# Side-chain swaps at the interface of a nanobody and a DUF1801 protein

The target was a DUF1801 domain-containing protein from a Saprospiraceae bacterium: MAMKSVPATIEDYLNPLPDLVRMRMQQVAHTILEVCPEAQPTIQYGMPTFIWKGKVLIHYAAYKKHLGIYPVPTSGTDLVDLFKGYKTSGKGTIQFPLAENLPVELLREIIRYRMDLIQSKSNS

The starting binder was a 113-residue nanobody: QVQLQESGGGLVQPGGSLRLSCAASGTLSSILFIGWYRQAPGKERELVASIDSGGIPFYAESVEGRFTISRDNVKNTLYLQMNSLKPEDTAMYYCRDLYGPSWGQGTQVTVSS

Structure prediction before any mutation:
Amino acid sequence: MAMKSVPATIEDYLNPLPDLVRMRMQQVAHTILEVCPEAQPTIQYGMPTFIWKGKVLIHYAAYKKHLGIYPVPTSGTDLVDLFKGYKTSGKGTIQFPLAENLPVELLREIIRYRMDLIQSKSNS
Amino acid sequence: QVQLQESGGGLVQPGGSLRLSCAASGTLSSILFIGWYRQAPGKERELVASIDSGGIPFYAESVEGRFTISRDNVKNTLYLQMNSLKPEDTAMYYCRDLYGPSWGQGTQVTVSS
Repeated sequence: MAMKSVPATIEDYLNPLPDLVRMRMQQVAHTILEVCPEAQPTIQYGMPTFIWKGKVLIHYAAYKKHLGIYPVPTSGTDLVDLFKGYKTSGKGTIQFPLAENLPVELLREIIRYRMDLIQSKSNS
Repeated sequence: QVQLQESGGGLVQPGGSLRLSCAASGTLSSILFIGWYRQAPGKERELVASIDSGGIPFYAESVEGRFTISRDNVKNTLYLQMNSLKPEDTAMYYCRDLYGPSWGQGTQVTVSS
């Protein structure tokens, strides 16, 4: 379910969602904060977003039958091999079906990859 | 903004139990997503448990099955029941609105063999 209005906060985005969808979105947020405790919540492009070190760590959004997670790599890392079995856009999005349990370990690896990328750019 | 104050830390032997409390100055039920973080010496803070306003809990893998988060909206208190404690659970524990900006003083848990 895509949001039609621009929510001001993650809470505003989540409140109208069906219970199952809201629970999955909260599980994503828990996983992000487990791996990256200093990440800061916001809304960008009408969707929940966590910022770390001034950069986008992860956008995540609820759709009719899946959650969308981005940005994710499209090539150049072994992480992409773990995307088998999930739909990807080829432009840095991955879909986690609501009909299945959230792949928490894969999500942790995506977050770690994003943190490494952000850290390497700040060092240069 | 609802202010949160941690308590209930202490010294406990491995295998023991401890219950942490987090008192809210305002209405706890207005906090959509609240949880417990911990920070061990020399390590970064980590989220160990969280609970949404509907009572759905989430746990870090390292504590699942041993820790139970709960909220009591009548007493305006968040709890963390910690069972089967291990030395690696030694840390300063903080309760926090997961979407909020601030950190409290925390409460120390020490599991000593």

Residues are numbered sequentially along each chain, not by an antibody scheme. All structures were modelled rather than measured, so every effect on binding should be read as a prediction.

The site was largely helical, mixing nonpolar target residues (I10, M23, L33) with polar and acidic ones (E11, Q26, H30, E34). The binder met it with all three complementarity-determining regions (CDRs) and part of its framework. Each candidate was made from, and compared with, the best design so far, termed the incumbent.

## The contacts around target Q26 and H30

When S50G and F58D were introduced, the predicted verdict for binding was severe impairment. In the starting CDR2, S50 had hydrogen-bonded to target H30, while F58 lay across target M23, Q26, Q27 and H30. No reliable pose emerged, but removing a hydroxyl and trading a broad ring for a small carboxylate plausibly undermined this patch.

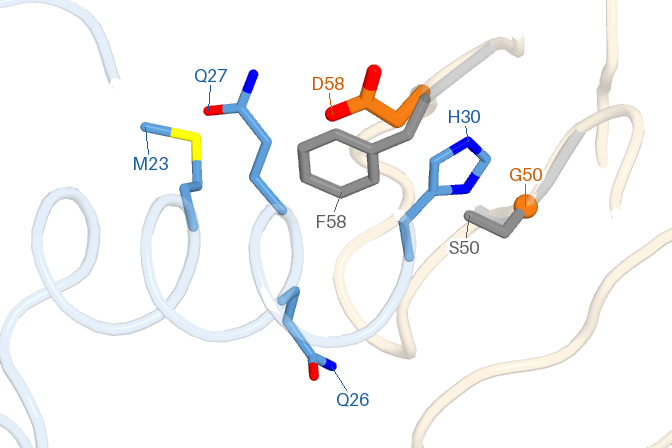
Binder swaps F58D and S50G are overlaid on the earlier pose, with old side chains gray, new ones orange, and target M23, Q26, Q27 and H30 blue. Only one of the repeated predictions is pictured each time, with dashes for its possible hydrogen bonds; the text follows the consensus of the predictions, so the two can differ.

Given F33H and Y99E, the model expected greatly diminished binding. Binder F33, in CDR1, had rested against target Q26 and H30. Binder Y99, in CDR3, had contacted target I10, E11 and P41 and hydrogen-bonded to Q26. The candidate could not be placed confidently, although a glutamate here would sacrifice aromatic packing and might repel target E11.

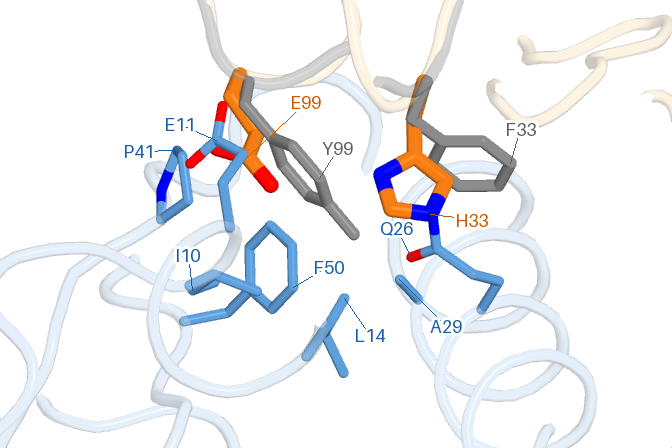
Binder swaps Y99E and F33H are overlaid on the earlier pose near target I10, E11 and Q26.

The next candidate carried F33I, Y59L and Y99R, and its computed binding was weaker than the incumbent's. Besides the rings at 33 and 99, it replaced binder Y59 in CDR2, which had only grazed target H30. Arginine might in principle complement target E11, but the pose was too uncertain to show any such pairing.

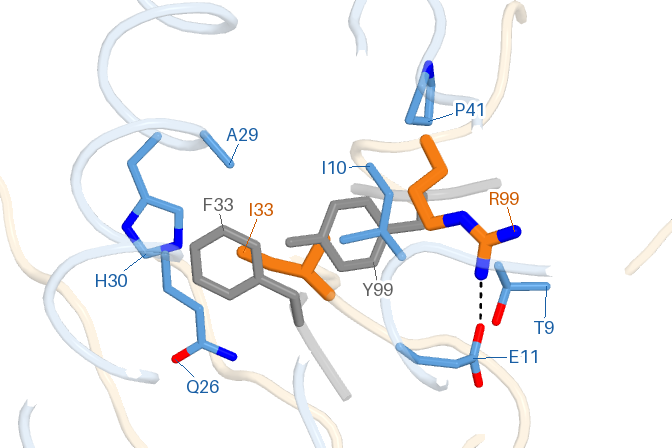
Binder swaps Y99R and F33I appear with target I10, E11, Q26 and H30.

Together, L32R and Y99S weakened predicted binding sharply. Binder L32, in CDR1, had leaned on target E11, as had Y99. Serine retains a hydroxyl but lacks tyrosine's reach and surface, which may explain the loss, though no dependable pose was obtained.

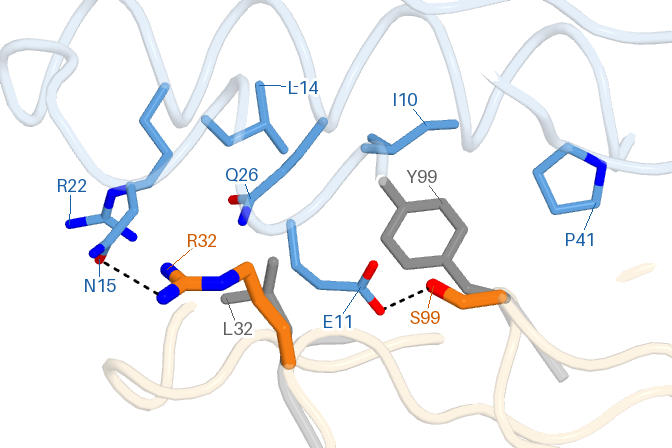
Binder swaps L32R and Y99S appear with target I10, E11, L14 and Q26.

Our calculations indicated that L32S with F33H disfavored complex formation. Both swaps made CDR1 more polar where it had packed against target E11, Q26 and H30. Lost nonpolar contact was a possible cause, but the new geometry remained unresolved, and the starting design stayed the incumbent.

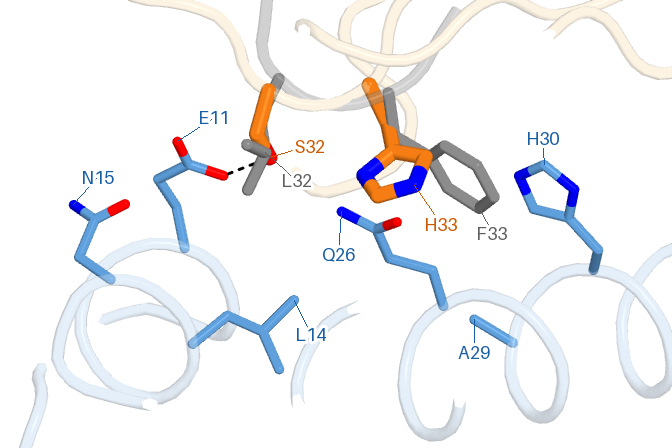
Binder swaps F33H and L32S appear with target E11, L14, Q26 and H30.

## The surface between target E11 and Q26

In essence, S53N and G100K pushed predicted binding far upward. Neither original residue had maintained a target contact. In CDR3, K100 now formed a salt bridge with target E11, perhaps offsetting the nearby negative charge of binder D97, while N53 in CDR2 merely brushed target R22. Binder Y99 also exchanged contact with target P41 for A29. The swaps were not tested separately, and both entered the new incumbent.

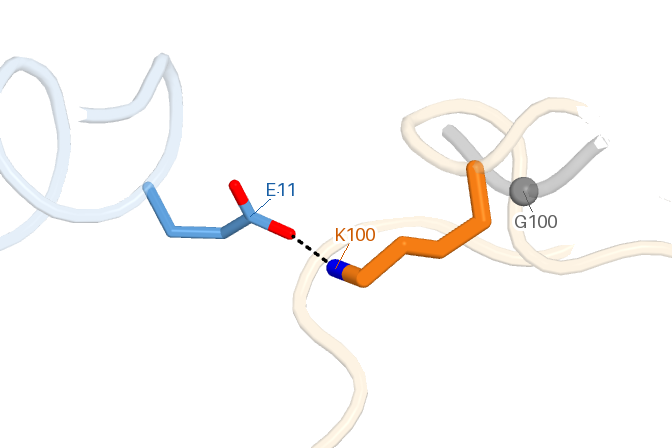
Binder swap G100K appears beside target E11.

With F33L and K100S introduced, the computed verdict was a large improvement. Binder F33 had by then touched target Q26, A29 and H30, whereas leucine touched only Q26. Serine gave up the salt bridge to target E11, and binder N53 gained a hydrogen bond to target Q26. The smaller leucine may have let the loops settle better around Q26, although its contribution was not isolated. Both swaps were carried forward.

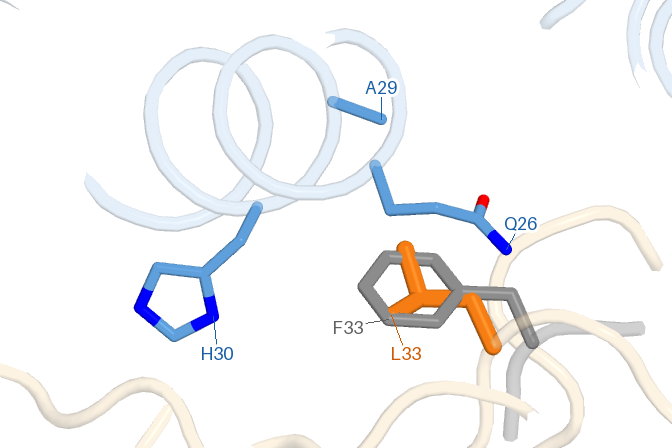
Binder swap F33L appears with target Q26, A29 and H30.

Given F58Y and Y99F, binding was expected to diminish. Binder Y58 retained target Q27 and H30 but lost M23 and Q26, and binder I56 also left M23. F99 preserved the tyrosine's packing but, lacking the hydroxyl, could not hydrogen-bond to target Q26. New contacts from binder L32 to target N15 and binder Y37 to target P37 apparently did not compensate.

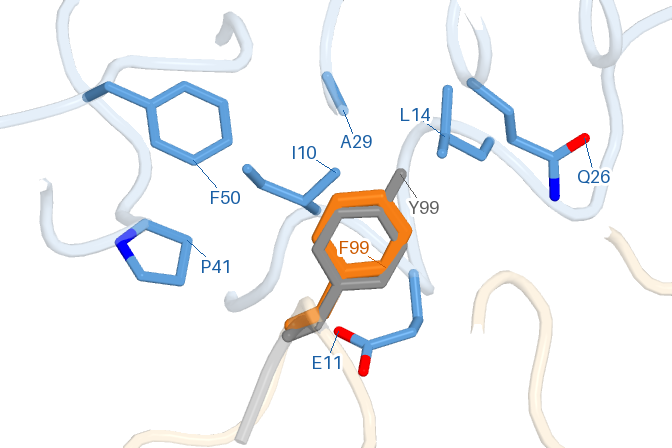
Binder swap Y99F appears with target I10, E11, L14, Q26 and A29.

## Target H30, L33 and their neighbors

For the candidate bearing S50G and L98I, modelled binding was far weaker than the incumbent's. Glycine could not supply serine's hydrogen bond to target H30, and isoleucine, branching nearer the backbone, may have fitted poorly where CDR3 residue L98 had met target L33. Without a trustworthy pose, both explanations remained tentative.

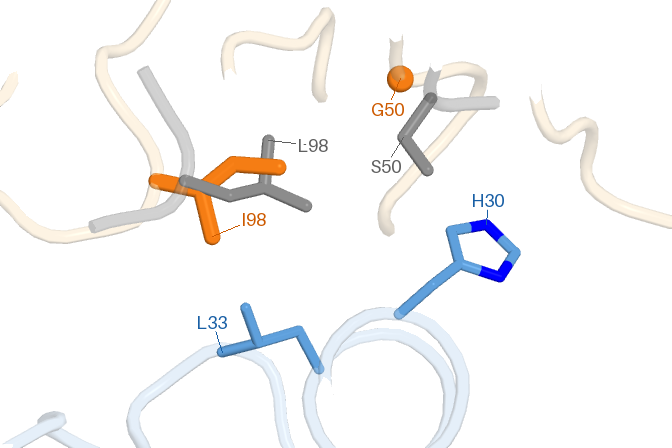
Binder swaps L98I and S50G appear with target H30 and L33.

L32H and R96F greatly weakened computed binding. Binder H32 stayed against target E11 but lost leucine's contact with L14 and its backbone hydrogen bond to Q26. In CDR3, R96 had scarcely reached target P37, whereas F96 lay against target L33. The pose shifted, giving binder Y37 hydrogen bonds to target H30 while separating binder D52 and N53 from target Q26, and binder L47 from target L33. The new contacts seemingly came at the expense of more useful ones.

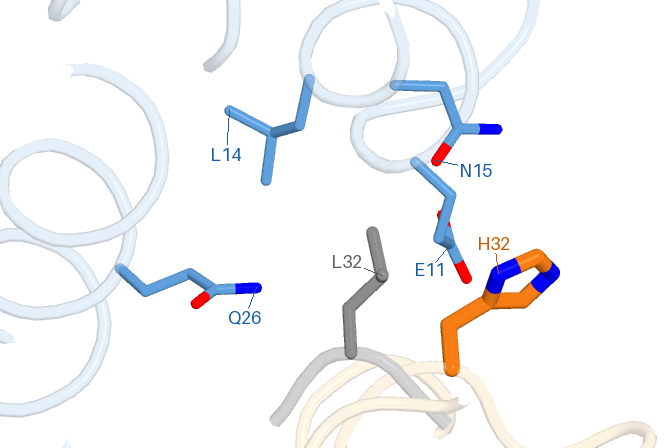
Binder swap L32H appears with target E11, L14, N15 and Q26.

The calculations indicated that L33F, I56T and P101T strongly disfavored association. The restored binder F33 regained target A29 and H30, T56 in CDR2 kept target M23, and T101 in CDR3 met target P41, where proline had skimmed Q40. However, target Q26 lost its hydrogen bond from binder N53 and its contact with binder F58, and binder A60 left target E34. This was consistent with the bulkier ring disturbing its neighbors.

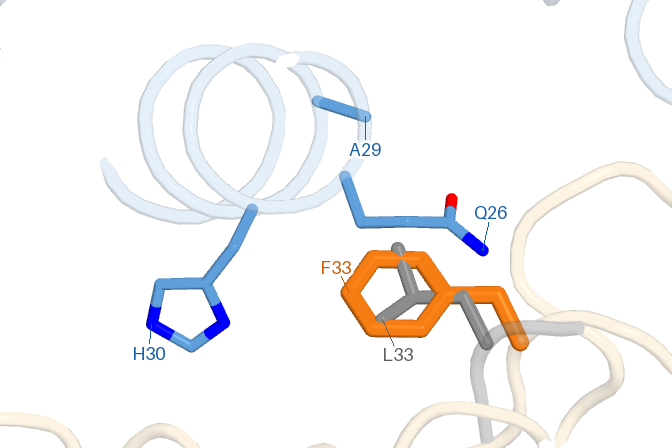
Binder swap L33F appears with target Q26, A29 and H30.

## CDR2 and the patch around target M23

Overall, D52R and F58M drove predicted binding steeply downward. Binder D52 had simply rested on target Q26. Arginine added a hydrogen bond there, packing with target M23 and a salt bridge to target D19, but approached the like-charged target R22. Binder M58 lost target M23 and Q26, and binder N53, I56 and A60 also lost interactions. Repulsion, the missing ring or both may have outweighed the gains.

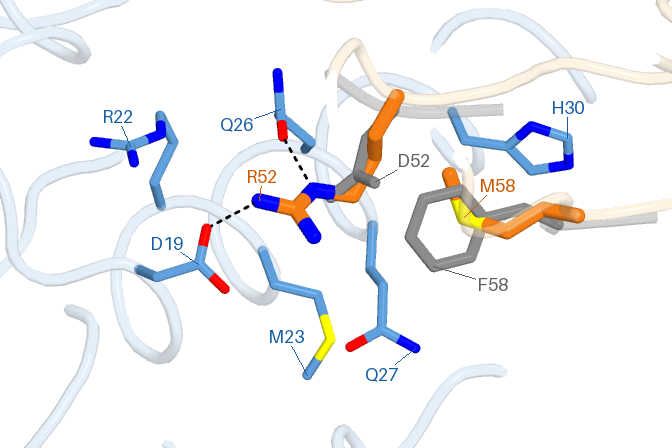
Binder swaps F58M and D52R appear with target D19, R22, M23, Q26 and H30.

When D52E, I56T and S100K were introduced, the predicted verdict was improvement. Binder E52 kept its negative charge and, being a methylene longer, reached target M23 as well as Q26. T56 maintained isoleucine's contact with target M23, and K100 restored the salt bridge to target E11. The benefit probably came from adding interactions without displacing others, and this candidate became the incumbent.

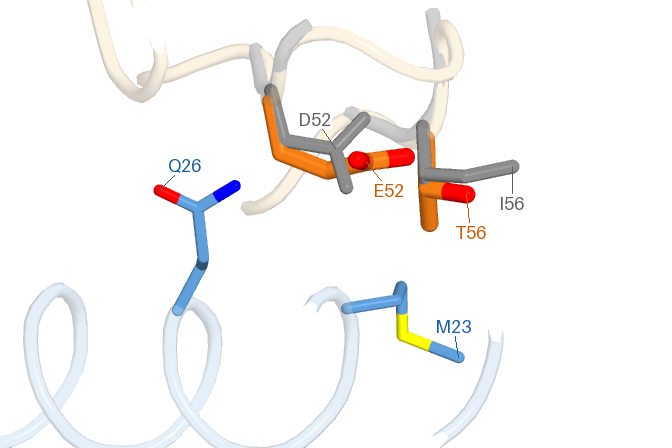
Binder swaps D52E and I56T appear with target M23 and Q26.

## The CDR contacts flanking target Q26

Given L33F and Y99F, the model anticipated much poorer binding. Binder F33 added target A29 and H30, and F99 added target P41. Yet target Q26 lost its hydrogen bonds from binder positions 53 and 99, and binder A60 left target E34. Broader packing again seemed a poor substitute for polar contacts to this glutamine.

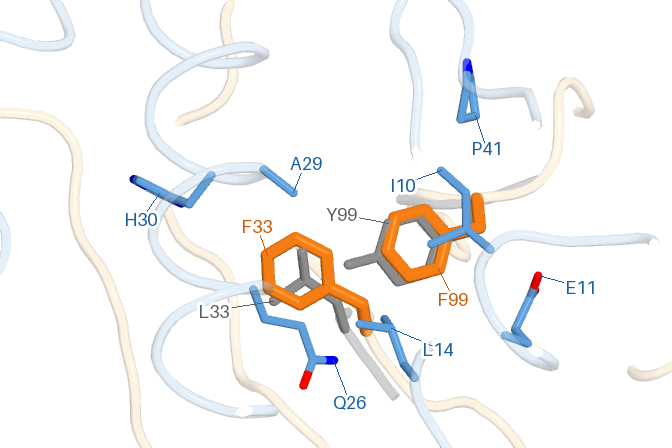
Binder swaps Y99F and L33F appear with target Q26, A29, H30 and P41.

The candidate combining S50L and F58L had far weaker computed binding than the incumbent. A leucine side chain at 50 cannot hydrogen-bond to target H30, and one at 58 lacks the flat face that had stretched from target M23 to H30. Either could have mattered, but no convincing pose was found.

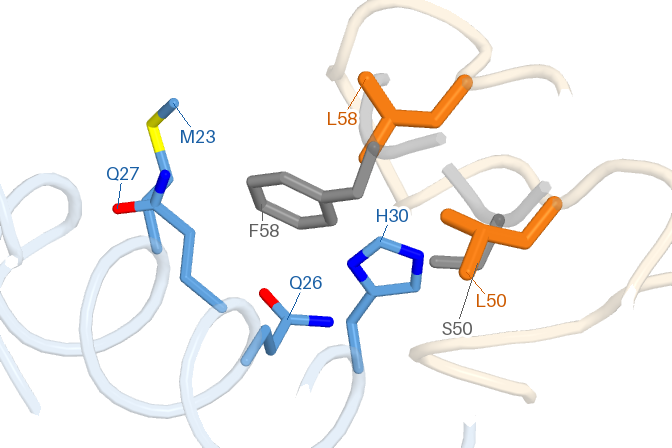
Binder swaps F58L and S50L appear with target M23, Q26, Q27 and H30.

L32E and F58Y weakened modelled binding severely. Binder E32 kept the backbone hydrogen bond to target Q26 but lost L14 and placed an acid against E11, probably an unfavorable pairing. Binder Y58 hydrogen-bonded to the backbone of target M23 but no longer packed against M23 or Q26. Although binder Y99 gained packing with target Q26, binder N53 lost its bond there and binder E52 left target M23.

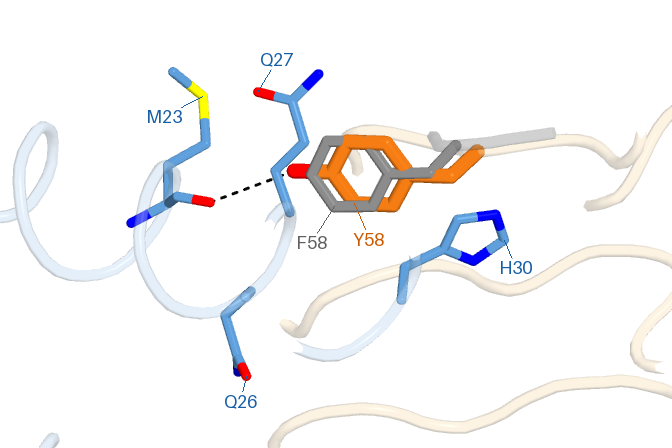
Binder swap F58Y appears with target M23, Q26, Q27 and H30.

Our calculations indicated that L32H with N53I was roughly neutral toward complex formation. Here binder H32 preserved leucine's contacts and added a hydrogen bond to target N15. I53 surrendered the bond to target Q26 and only grazed R22, while binder Y99 gained packing with target Q26 and P41. Gains and losses may have cancelled, suggesting that the earlier L32H result depended on R96F or the surrounding sequence. The incumbent was retained.

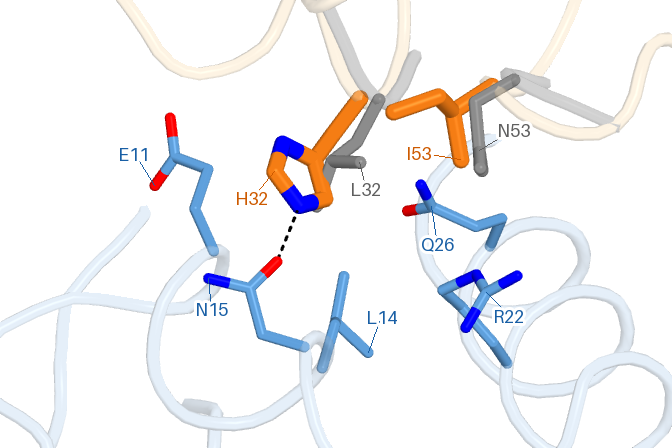
Binder swaps L32H and N53I appear with target E11, L14, N15, R22 and Q26.

## The interface as a whole

The best design, predicted to bind far better than the start, carried F33L, D52E, S53N, I56T and G100K: QVQLQESGGGLVQPGGSLRLSCAASGTLSSILLIGWYRQAPGKERELVASIENGGTPFYAESVEGRFTISRDNVKNTLYLQMNSLKPEDTAMYYCRDLYKPSWGQGTQVTVSS

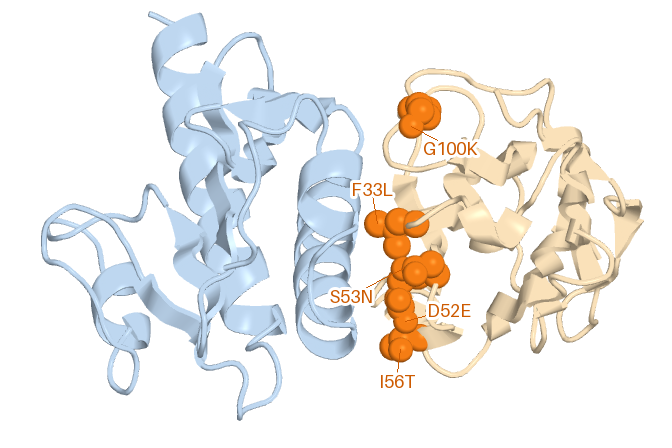
The final complex is shown with the target pale blue, the binder pale orange, and side chains that differ from the start as orange spheres.

The predictions favored a binder that surrounded target Q26 with hydrogen-bond partners: the Y99 hydroxyl, the backbone at 32 and, less indispensably, N53. Around these, they favored phenylalanine at binder position 58 spanning target M23 to H30, serine at 50 bonding to target H30, and leucines at 47 and 98 against target L33. The preferred binder also had leucine at 33, a residue at 32 that reached target L14, glutamate at 52 reaching target M23, and lysine at 100 opposite target E11, although a large predicted gain occurred even as that salt bridge was lost.

Because swaps always came in combination, these individual preferences remain inferences. The computed results argued against replacing binder S50, F58 or Y99, restoring phenylalanine at 33, or placing like charges near target E11 or R22. They also warned against gaining new contacts at the cost of several established ones around target Q26.